A tryptophan on an exposed β-strand is the landmark of this site on a lactococcin 972 family bacteriocin from Streptomyces. The starting design, a 77-residue minibinder, lays its first and third helices around that ring.

Target: MKISKKAFALSAATGALIAGVTVPSASASTAEPQPTEWGVRTITINPNDSSITPMAWEYAGGGIWSYGSELTARGERCWSKYDHDSKKHSATADMTVKSDKDIQAAGITASASTTAGTAYTCKVYWGVY

Starting binder: LKAEFRRYYRRFLRLLRRYFKNGKRFSPKLRRKMKKFKREFEKFKKRFEKKYAGDEDEDVLDFRTFSVLFAPIAAQL

The predicted pose of the binder on its target:
Amino acid sequence: MKISKKAFALSAATGALIAGVTVPSASASTAEPQPTEWGVRTITINPNDSSITPMAWEYAGGGIWSYGSELTARGERCWSKYDHDSKKHSATADMTVKSDKDIQAAGITASASTTAGTAYTCKVYWGVY
Amino acid sequence: LKAEFRRYYRRFLRLLRRYFKNGKRFSPKLRRKMKKFKREFEKFKKRFEKKYAGDEDEDVLDFRTFSVLFAPIAAQL
């Protein structure tokens, strides 16, 4: 099952208390929670040789991270999955022109994927909160 | 079958976590559990591939990527 989660923080619309000193209300209202621990890998796709699509498992941040890219009928699919048993966590797939991020509670797989042309770089992330 | 795949996926993750915590090595007990999983999953895989042949929805794509990632682990058994 795919679940696309986008977190909006709208509290900054009413952050008049200290908004003039810093922009924490704008940061809080429009920014997703910042992970306390995170990682990234860049998957470079050679447009002249698209037969090479790296995929891997990693143990990272106390969780199981898997990621990769692959050819599909609709283009190059960039994907990231991350599972953490004890903390809120996320997975991100970013191809610059498109991105997807999934944030899940402990014990639920975070799964992100997006598809774009093979000329775009695939960046995959994991995050723990 | 898609929900069943998600249950296989979660079961595998628990075994894989033990594999990583054991320094990417199979204890005799972990190896037996992985072999059992492999046998059951390979039967399930035949059913899944037959039912969803030609589909490219996200659950089927997830199944394909899992199958590719599982193969190197299974080869160590």

All structures and binding effects here are computed, not measured, and may be mistaken. The tryptophan is the target's W57, with M55, Y59, I64 and W79 supplying more nonpolar surface and R77, K81, D83 and D85 supplying charge. Each variant is compared with the parent, the best design up to that point. Mutations are always in the binder.

R10Q replaces a helix 1 arginine that forms a salt bridge with the target's D83 and hydrogen-bonds to its G107 backbone. Judged against the parent, it confers improved predicted binding and is carried forward. Q10 gives up both contacts and hydrogen-bonds to the target's T109, so a shorter, neutral side chain seems to suit this loop.

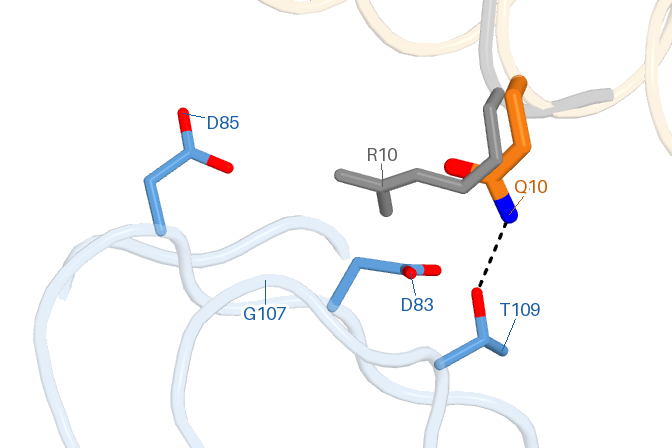
R10Q beside target D83, G107 and T109, with the old side chain gray, the new one orange and target residues blue. In every panel, a dashed line is a polar contact in that particular model; the text goes by what most predictions agree on, which may be fewer bonds.

F12Y adds a hydroxyl to a helix 1 ring that rests on the target's W57. We'd expect binding to be much weaker than the parent's. Y12 still lies against W57, and the contacts do not account for the drop.

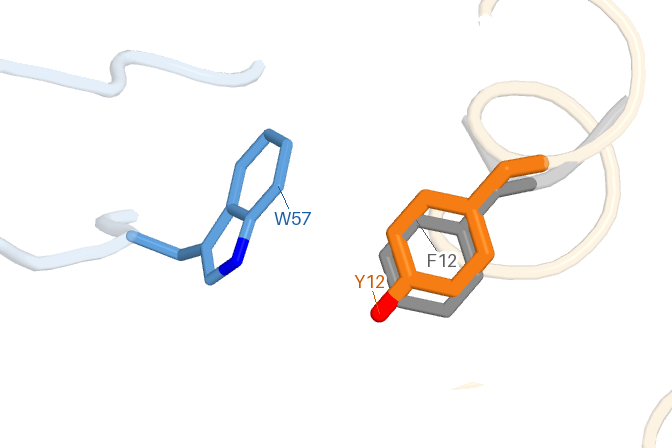
F12Y beside target W57.

Y9F removes the hydroxyl from a helix 1 tyrosine that hydrogen-bonds to the target's D83 and leans on T109. The prediction versus the parent: weaker. F9 settles against the target's K81 instead. Phenylalanine has no donor to offer the carboxylate of D83, which probably explains the cost.

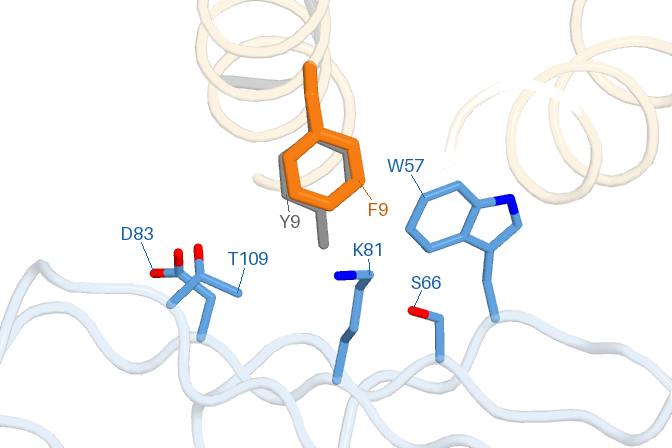
Y9F among target K81, D83 and T109.

F20M exchanges a helix 1 ring that covers the target's W57, E58, Y59 and I64 for a flexible chain. Once it is made, the binder is predicted to grip far more loosely than the parent. M20 reaches only W57 and Y59, and the binder's R17 loses its hydrogen bond to the target's G62 backbone. A broad, flat ring likely covers this patch better.

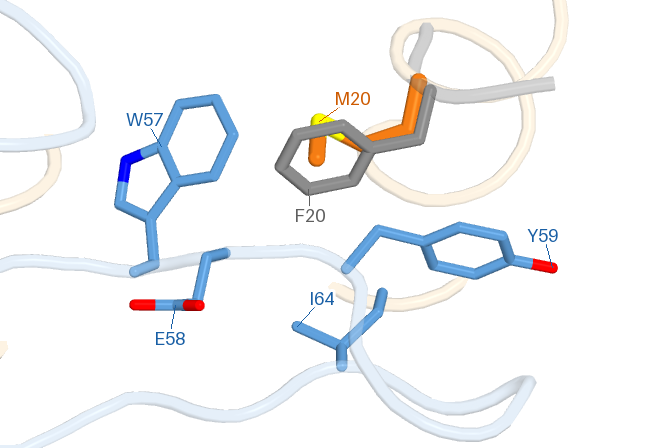
F20M against target W57, E58, Y59 and I64.

The next variant combines Y9E, F12Y and D62E. In the parent, Y9 meets the target's D83 and T109, F12 meets W57, and D62, on helix 3, forms salt bridges with R77 and K81. Together the mutations confer greatly diminished predicted binding. The binder finds no reliable placement, so there are no new contacts to read. Repulsion between E9 and the target's D83 is plausible, but no single mutation can be blamed.

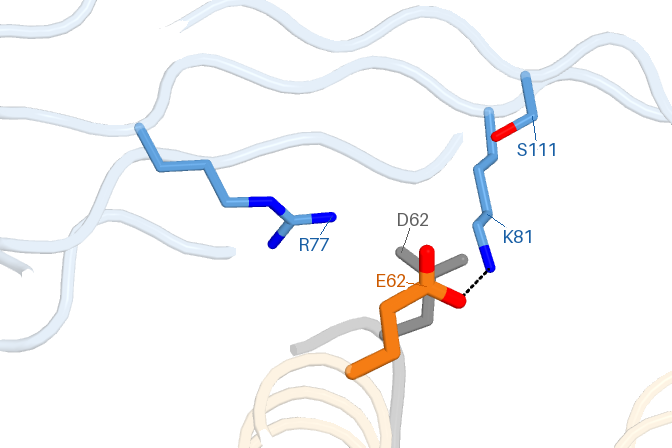
D62E with target R77, K81 and S111.

T65N alters a helix 3 threonine nestled against the target's M55 and W79. We'd expect stronger binding than the parent's, and this variant becomes the new parent. N65 keeps that packing and adds hydrogen bonds to the target's E70, R77 and W79, although the binder's L61 leaves T72. An amide both donates and accepts, which appears to suit a spot bordered by an acid, a base and an indole NH.

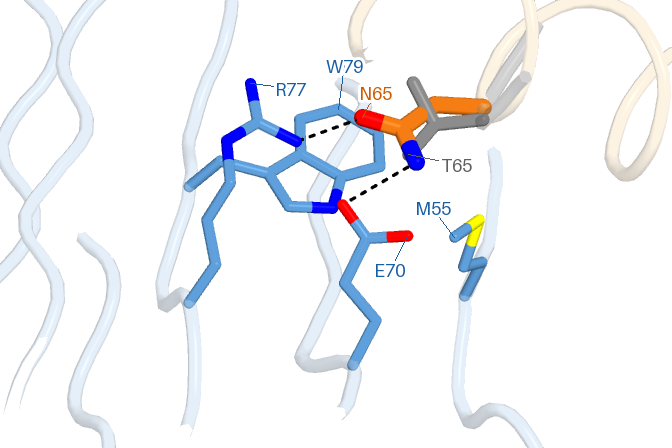
T65N among target M55, E70, R77 and W79.

Y9F, F20Y and L69I come together. Y9 bonds to the target's D83, and F20 covers W57, E58 and Y59. L69, on helix 3, sits against M55, A56, W57 and W79, with a backbone hydrogen bond to W57. The forecast against the parent: much weaker. F9 rests on K81 and T109, Y20 retains only Y59, and I69 loses W79 and the backbone bond. The binder's R17 also releases the target's G62. Y9F was unfavorable alone, but the loss cannot be divided among these mutations.

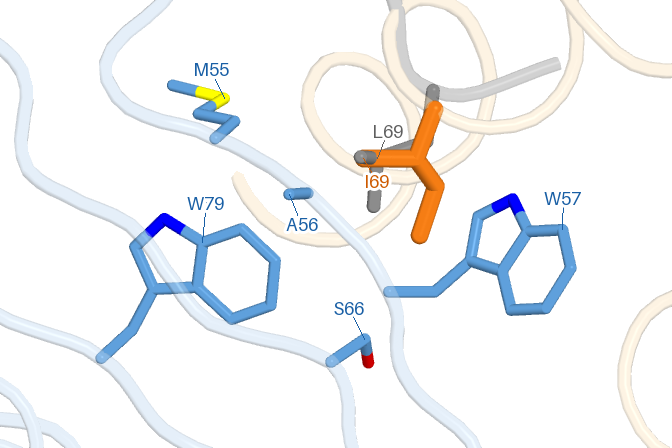
L69I near target M55, A56, W57 and W79.

F12Y is now tried on the parent carrying Q10 and N65, where F12 still lies on the target's W57. The modelled binder grips more loosely than the parent. This time Y12 makes no consistent contact with the target, though slipping off W57 cannot explain the earlier result, in which the ring stayed on it.

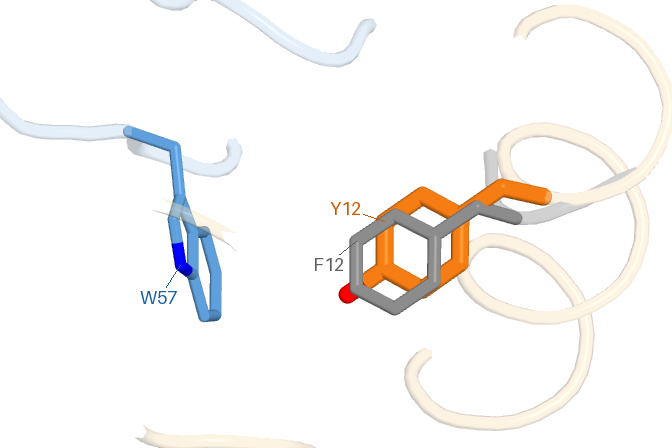
F12Y and target W57.

F20M also returns, replacing a ring that now touches the target's W57, E58 and Y59. It confers diminished predicted binding. M20 keeps all those neighbors, while elsewhere the binder's Y9 gains T109 and its L13 loses W57. Touching the same residues seems not to be enough, perhaps because methionine is less rigid and offers no aromatic face.

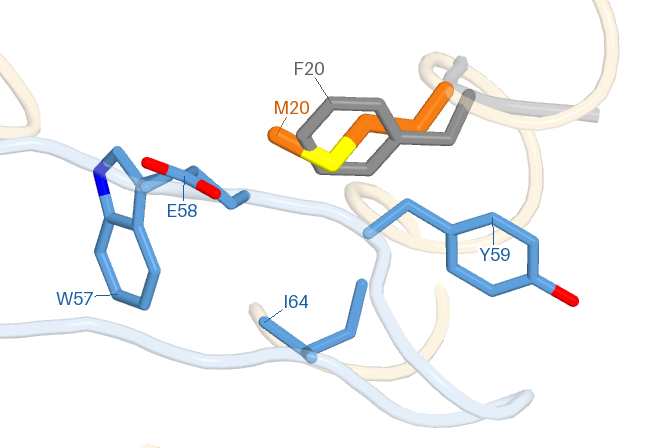
F20M with target W57, E58 and Y59.

L69G strips away the side chain lodged among the target's M55, A56, W57 and W79. We'd expect weaker binding than the parent's. G69 only grazes M55 and W57, and the backbone hydrogen bond goes. The binder's N65 and V68 also lose M55, and its L13 loses W57. Leucine probably helps seat its neighbors, and glycine may loosen the helix as well.

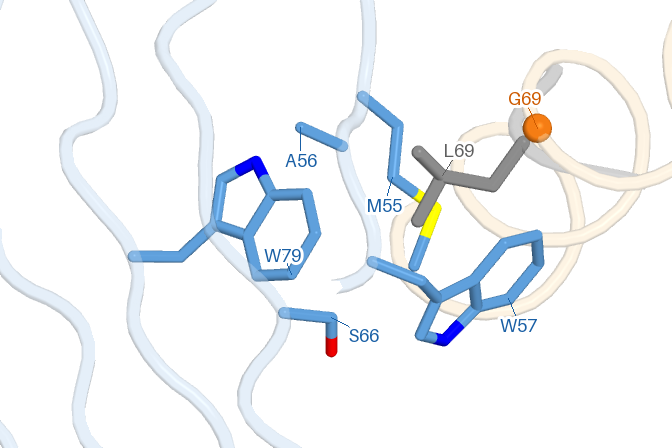
L69G near target M55, A56, W57 and W79.

Y9Q puts an amide in place of the tyrosine bonded to the target's D83. Its predicted standing against the parent: weaker. Q9 merely brushes the target's K81, and the binder's R6 ends up near that same positive charge. Taken with Y9F, this suggests that the position needs both a hydroxyl and a ring to hold it in place.

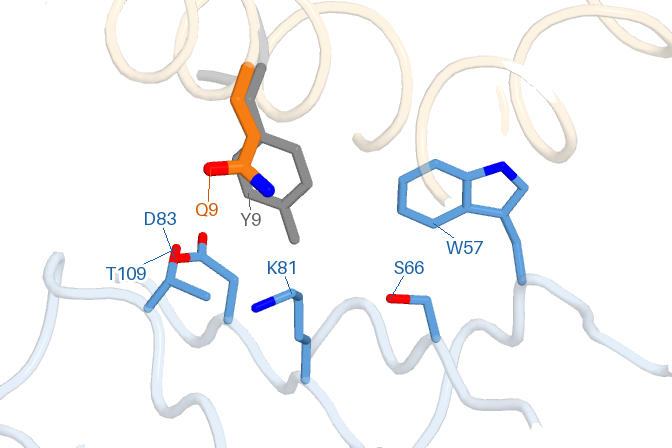
Y9Q near target K81 and D83.

L16M changes a helix 1 leucine in contact with the target's W57 and I64. With it, the binder is expected to hold on less tightly than the parent. M16 keeps only a faint touch on I64, and the binder's L13 loses W57. Leucine's branched tip likely fills this space better than an unbranched chain.

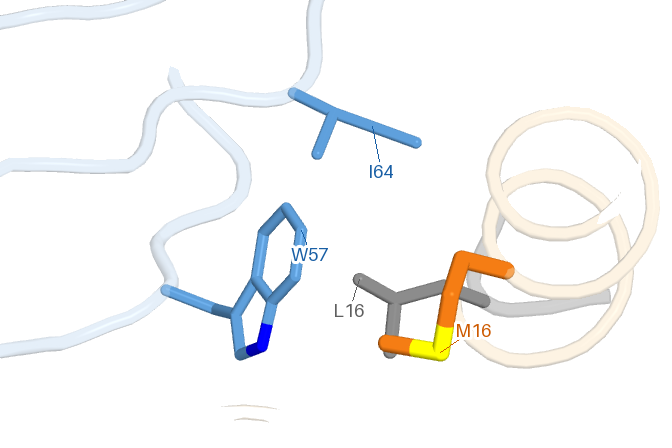
L16M beside target W57 and I64.

L13D introduces a charge where a helix 1 leucine meets the target's W57, I64 and D83. It confers sharply diminished predicted binding. D13 stays against I64 and D83, placing acid next to acid, and loses W57. The binder's K21 gains Y59, but its N65 loses the bonds to R77 and W79, and its L69 leaves W79. Repulsion and the cost of burying a carboxylate probably unsettle both helices.

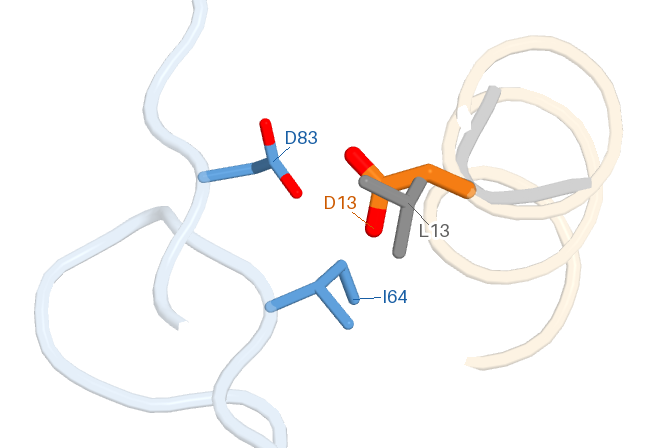
L13D with target I64 and D83, the old binder laid onto the new pose.

N65L replaces the amide that packs against the target's M55 and W79 and bonds to E70, R77 and W79. We'd expect far weaker binding than the parent's. L65 touches M55, E70 and W79 but cannot supply those hydrogen bonds, and the binder's E56 lets go of the target's A73 backbone. With T65N, this points to polar bonding as the main value of asparagine here.

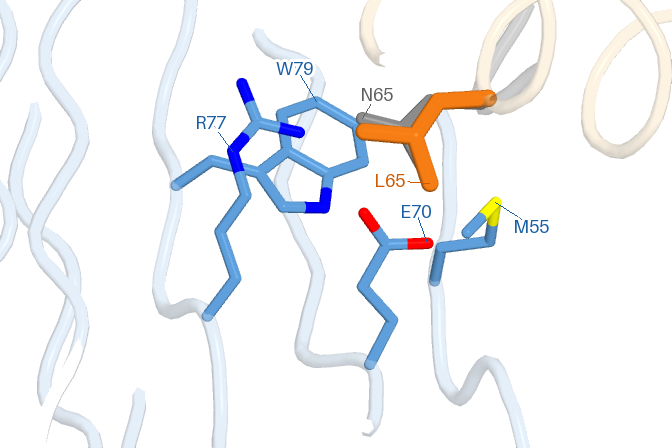
N65L among target M55, E70, R77 and W79.

F12Y, V68A and F70H are made together. F12 rests on the target's W57, while on helix 3, V68 meets M55 and F70 only skims W57. The prediction versus the parent: stronger, so all three are carried forward. Each new residue keeps its predecessor's contact, while the binder's K21 gains Y59 and its L13 loses W57. These shifts do not explain the gain. F12Y was unfavorable alone on both earlier parents, so its effect may depend on context, or the other mutations may outweigh it.

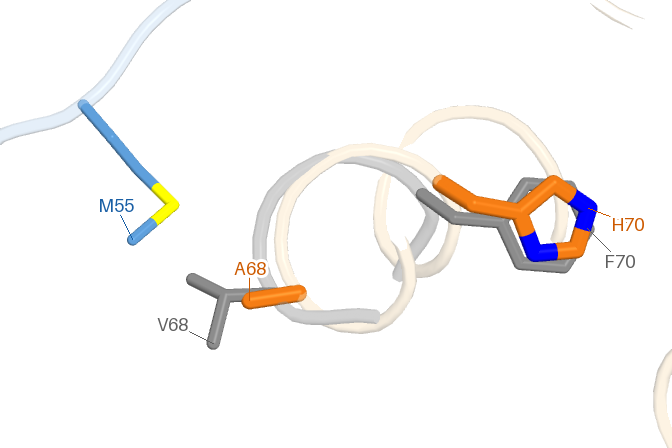
V68A and F70H, with target M55.

R17I removes a helix 1 arginine that lies along the target's I64 and forms a salt bridge with D85. The binder is then predicted to grip more loosely than the parent. I17 touches both residues but has no charge to pair with D85, the likely cost. The binder's Y9 switches from D83 to S66, its F20 loses E58 and its K21 loses Y59. New contacts from its Q10 to I108 and the T109 backbone apparently fail to compensate.

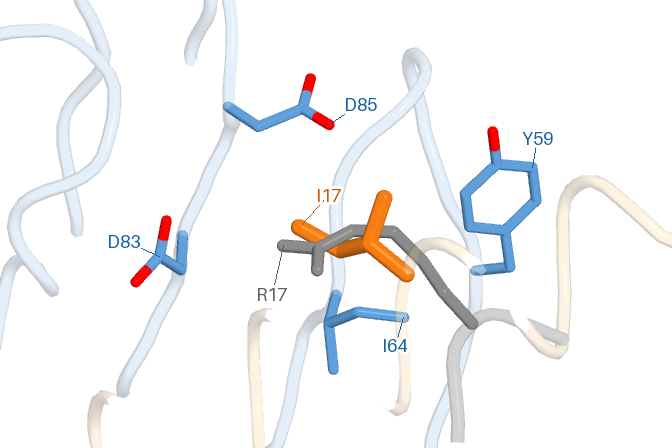
R17I near target Y59, I64 and D85.

L16I, R17L and L69M form the next variant. L16 touches the target's W57 and I64, R17 engages I64 and D85, and L69 meets M55, A56 and W57, whose hydrogen bond to its backbone persists. The set confers diminished predicted binding. I16 keeps only I64, and L17 lies on Y59 and I64 without a salt bridge. M69 extends to S66 and W79 but drops the backbone bond, and the binder's N65 loses R77. The missing charge echoes R17I, though no mutation is isolated here.

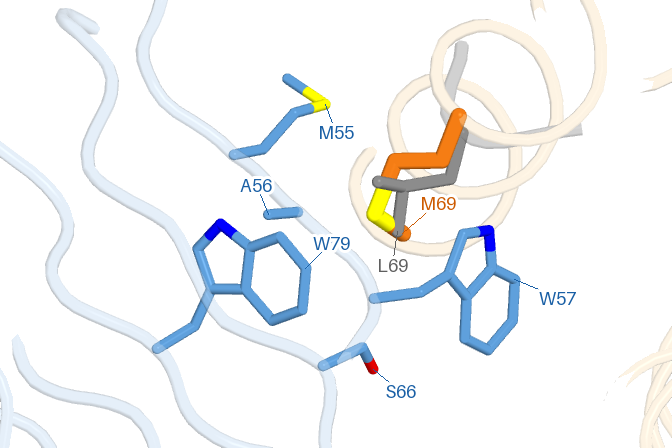
L69M among target M55, W57, S66 and W79.

F66Y adds a hydroxyl to a helix 3 ring set against the target's W57. We'd expect binding to fall well short of the parent's. Y66 stays on W57 and the binder's L13 regains it, but N65 loses its bond to the target's R77. The hydroxyl may be poorly accommodated, although these contact changes hardly explain so large a loss.

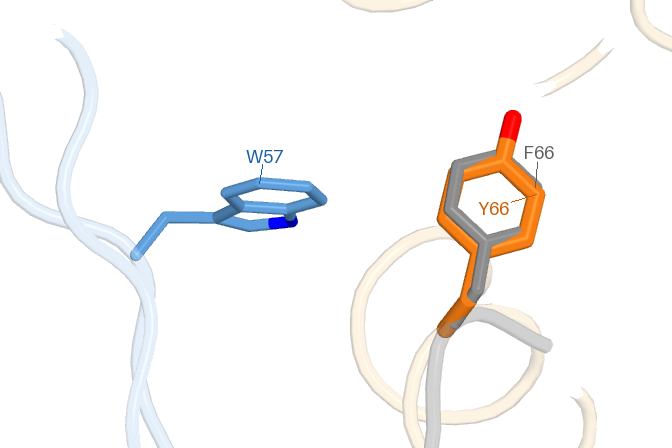
F66Y beside target W57.

D62E, alone this time, lengthens the acid that bridges the target's R77 and K81. The prediction against the parent: equivalent, and the parent stays. E62 keeps K81 and trades R77 for a hydrogen bond to S111, while the binder's K21 leaves Y59. The exchange seems roughly even, perhaps because the binder's own E58 is also placed to pair with R77.

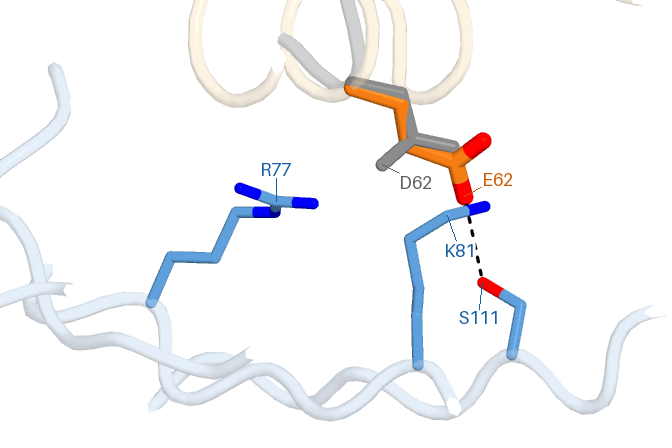
D62E near target R77, K81 and S111.

The best design overall carries R10Q, F12Y, T65N, V68A and F70H. It has a confidently modelled interface and is predicted to bind far better than the starting design.

Final binder: LKAEFRRYYQRYLRLLRRYFKNGKRFSPKLRRKMKKFKREFEKFKKRFEKKYAGDEDEDVLDFRNFSALHAPIAAQL

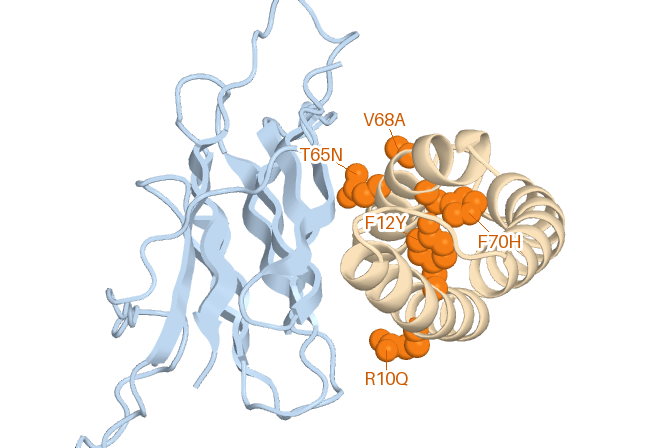
The final complex, with the target pale blue, the binder pale orange and side chains that differ from the start as orange spheres.

The predictions favor a closely fitted nonpolar cover over the target's W57 and its neighbors M55, Y59 and I64. On the binder, that means leucine at 13, 16 and 69 and phenylalanine at 20 and 66, with the backbone at 69 bonded to W57. Y12, A68 and H70 are supported only as a set.

Around that core, the predictions favor specific polar partners: tyrosine at 9 for the target's D83, glutamine at 10 for T109, arginine at 17 for D85, and asparagine at 65 for E70 and R77. Either acid serves at 62, facing K81. They disfavor an acid at 13, methionine at 16 or 20, tyrosine at 66, glycine at 69, and nonpolar replacements that erase the polar bonds at 9, 17 or 65.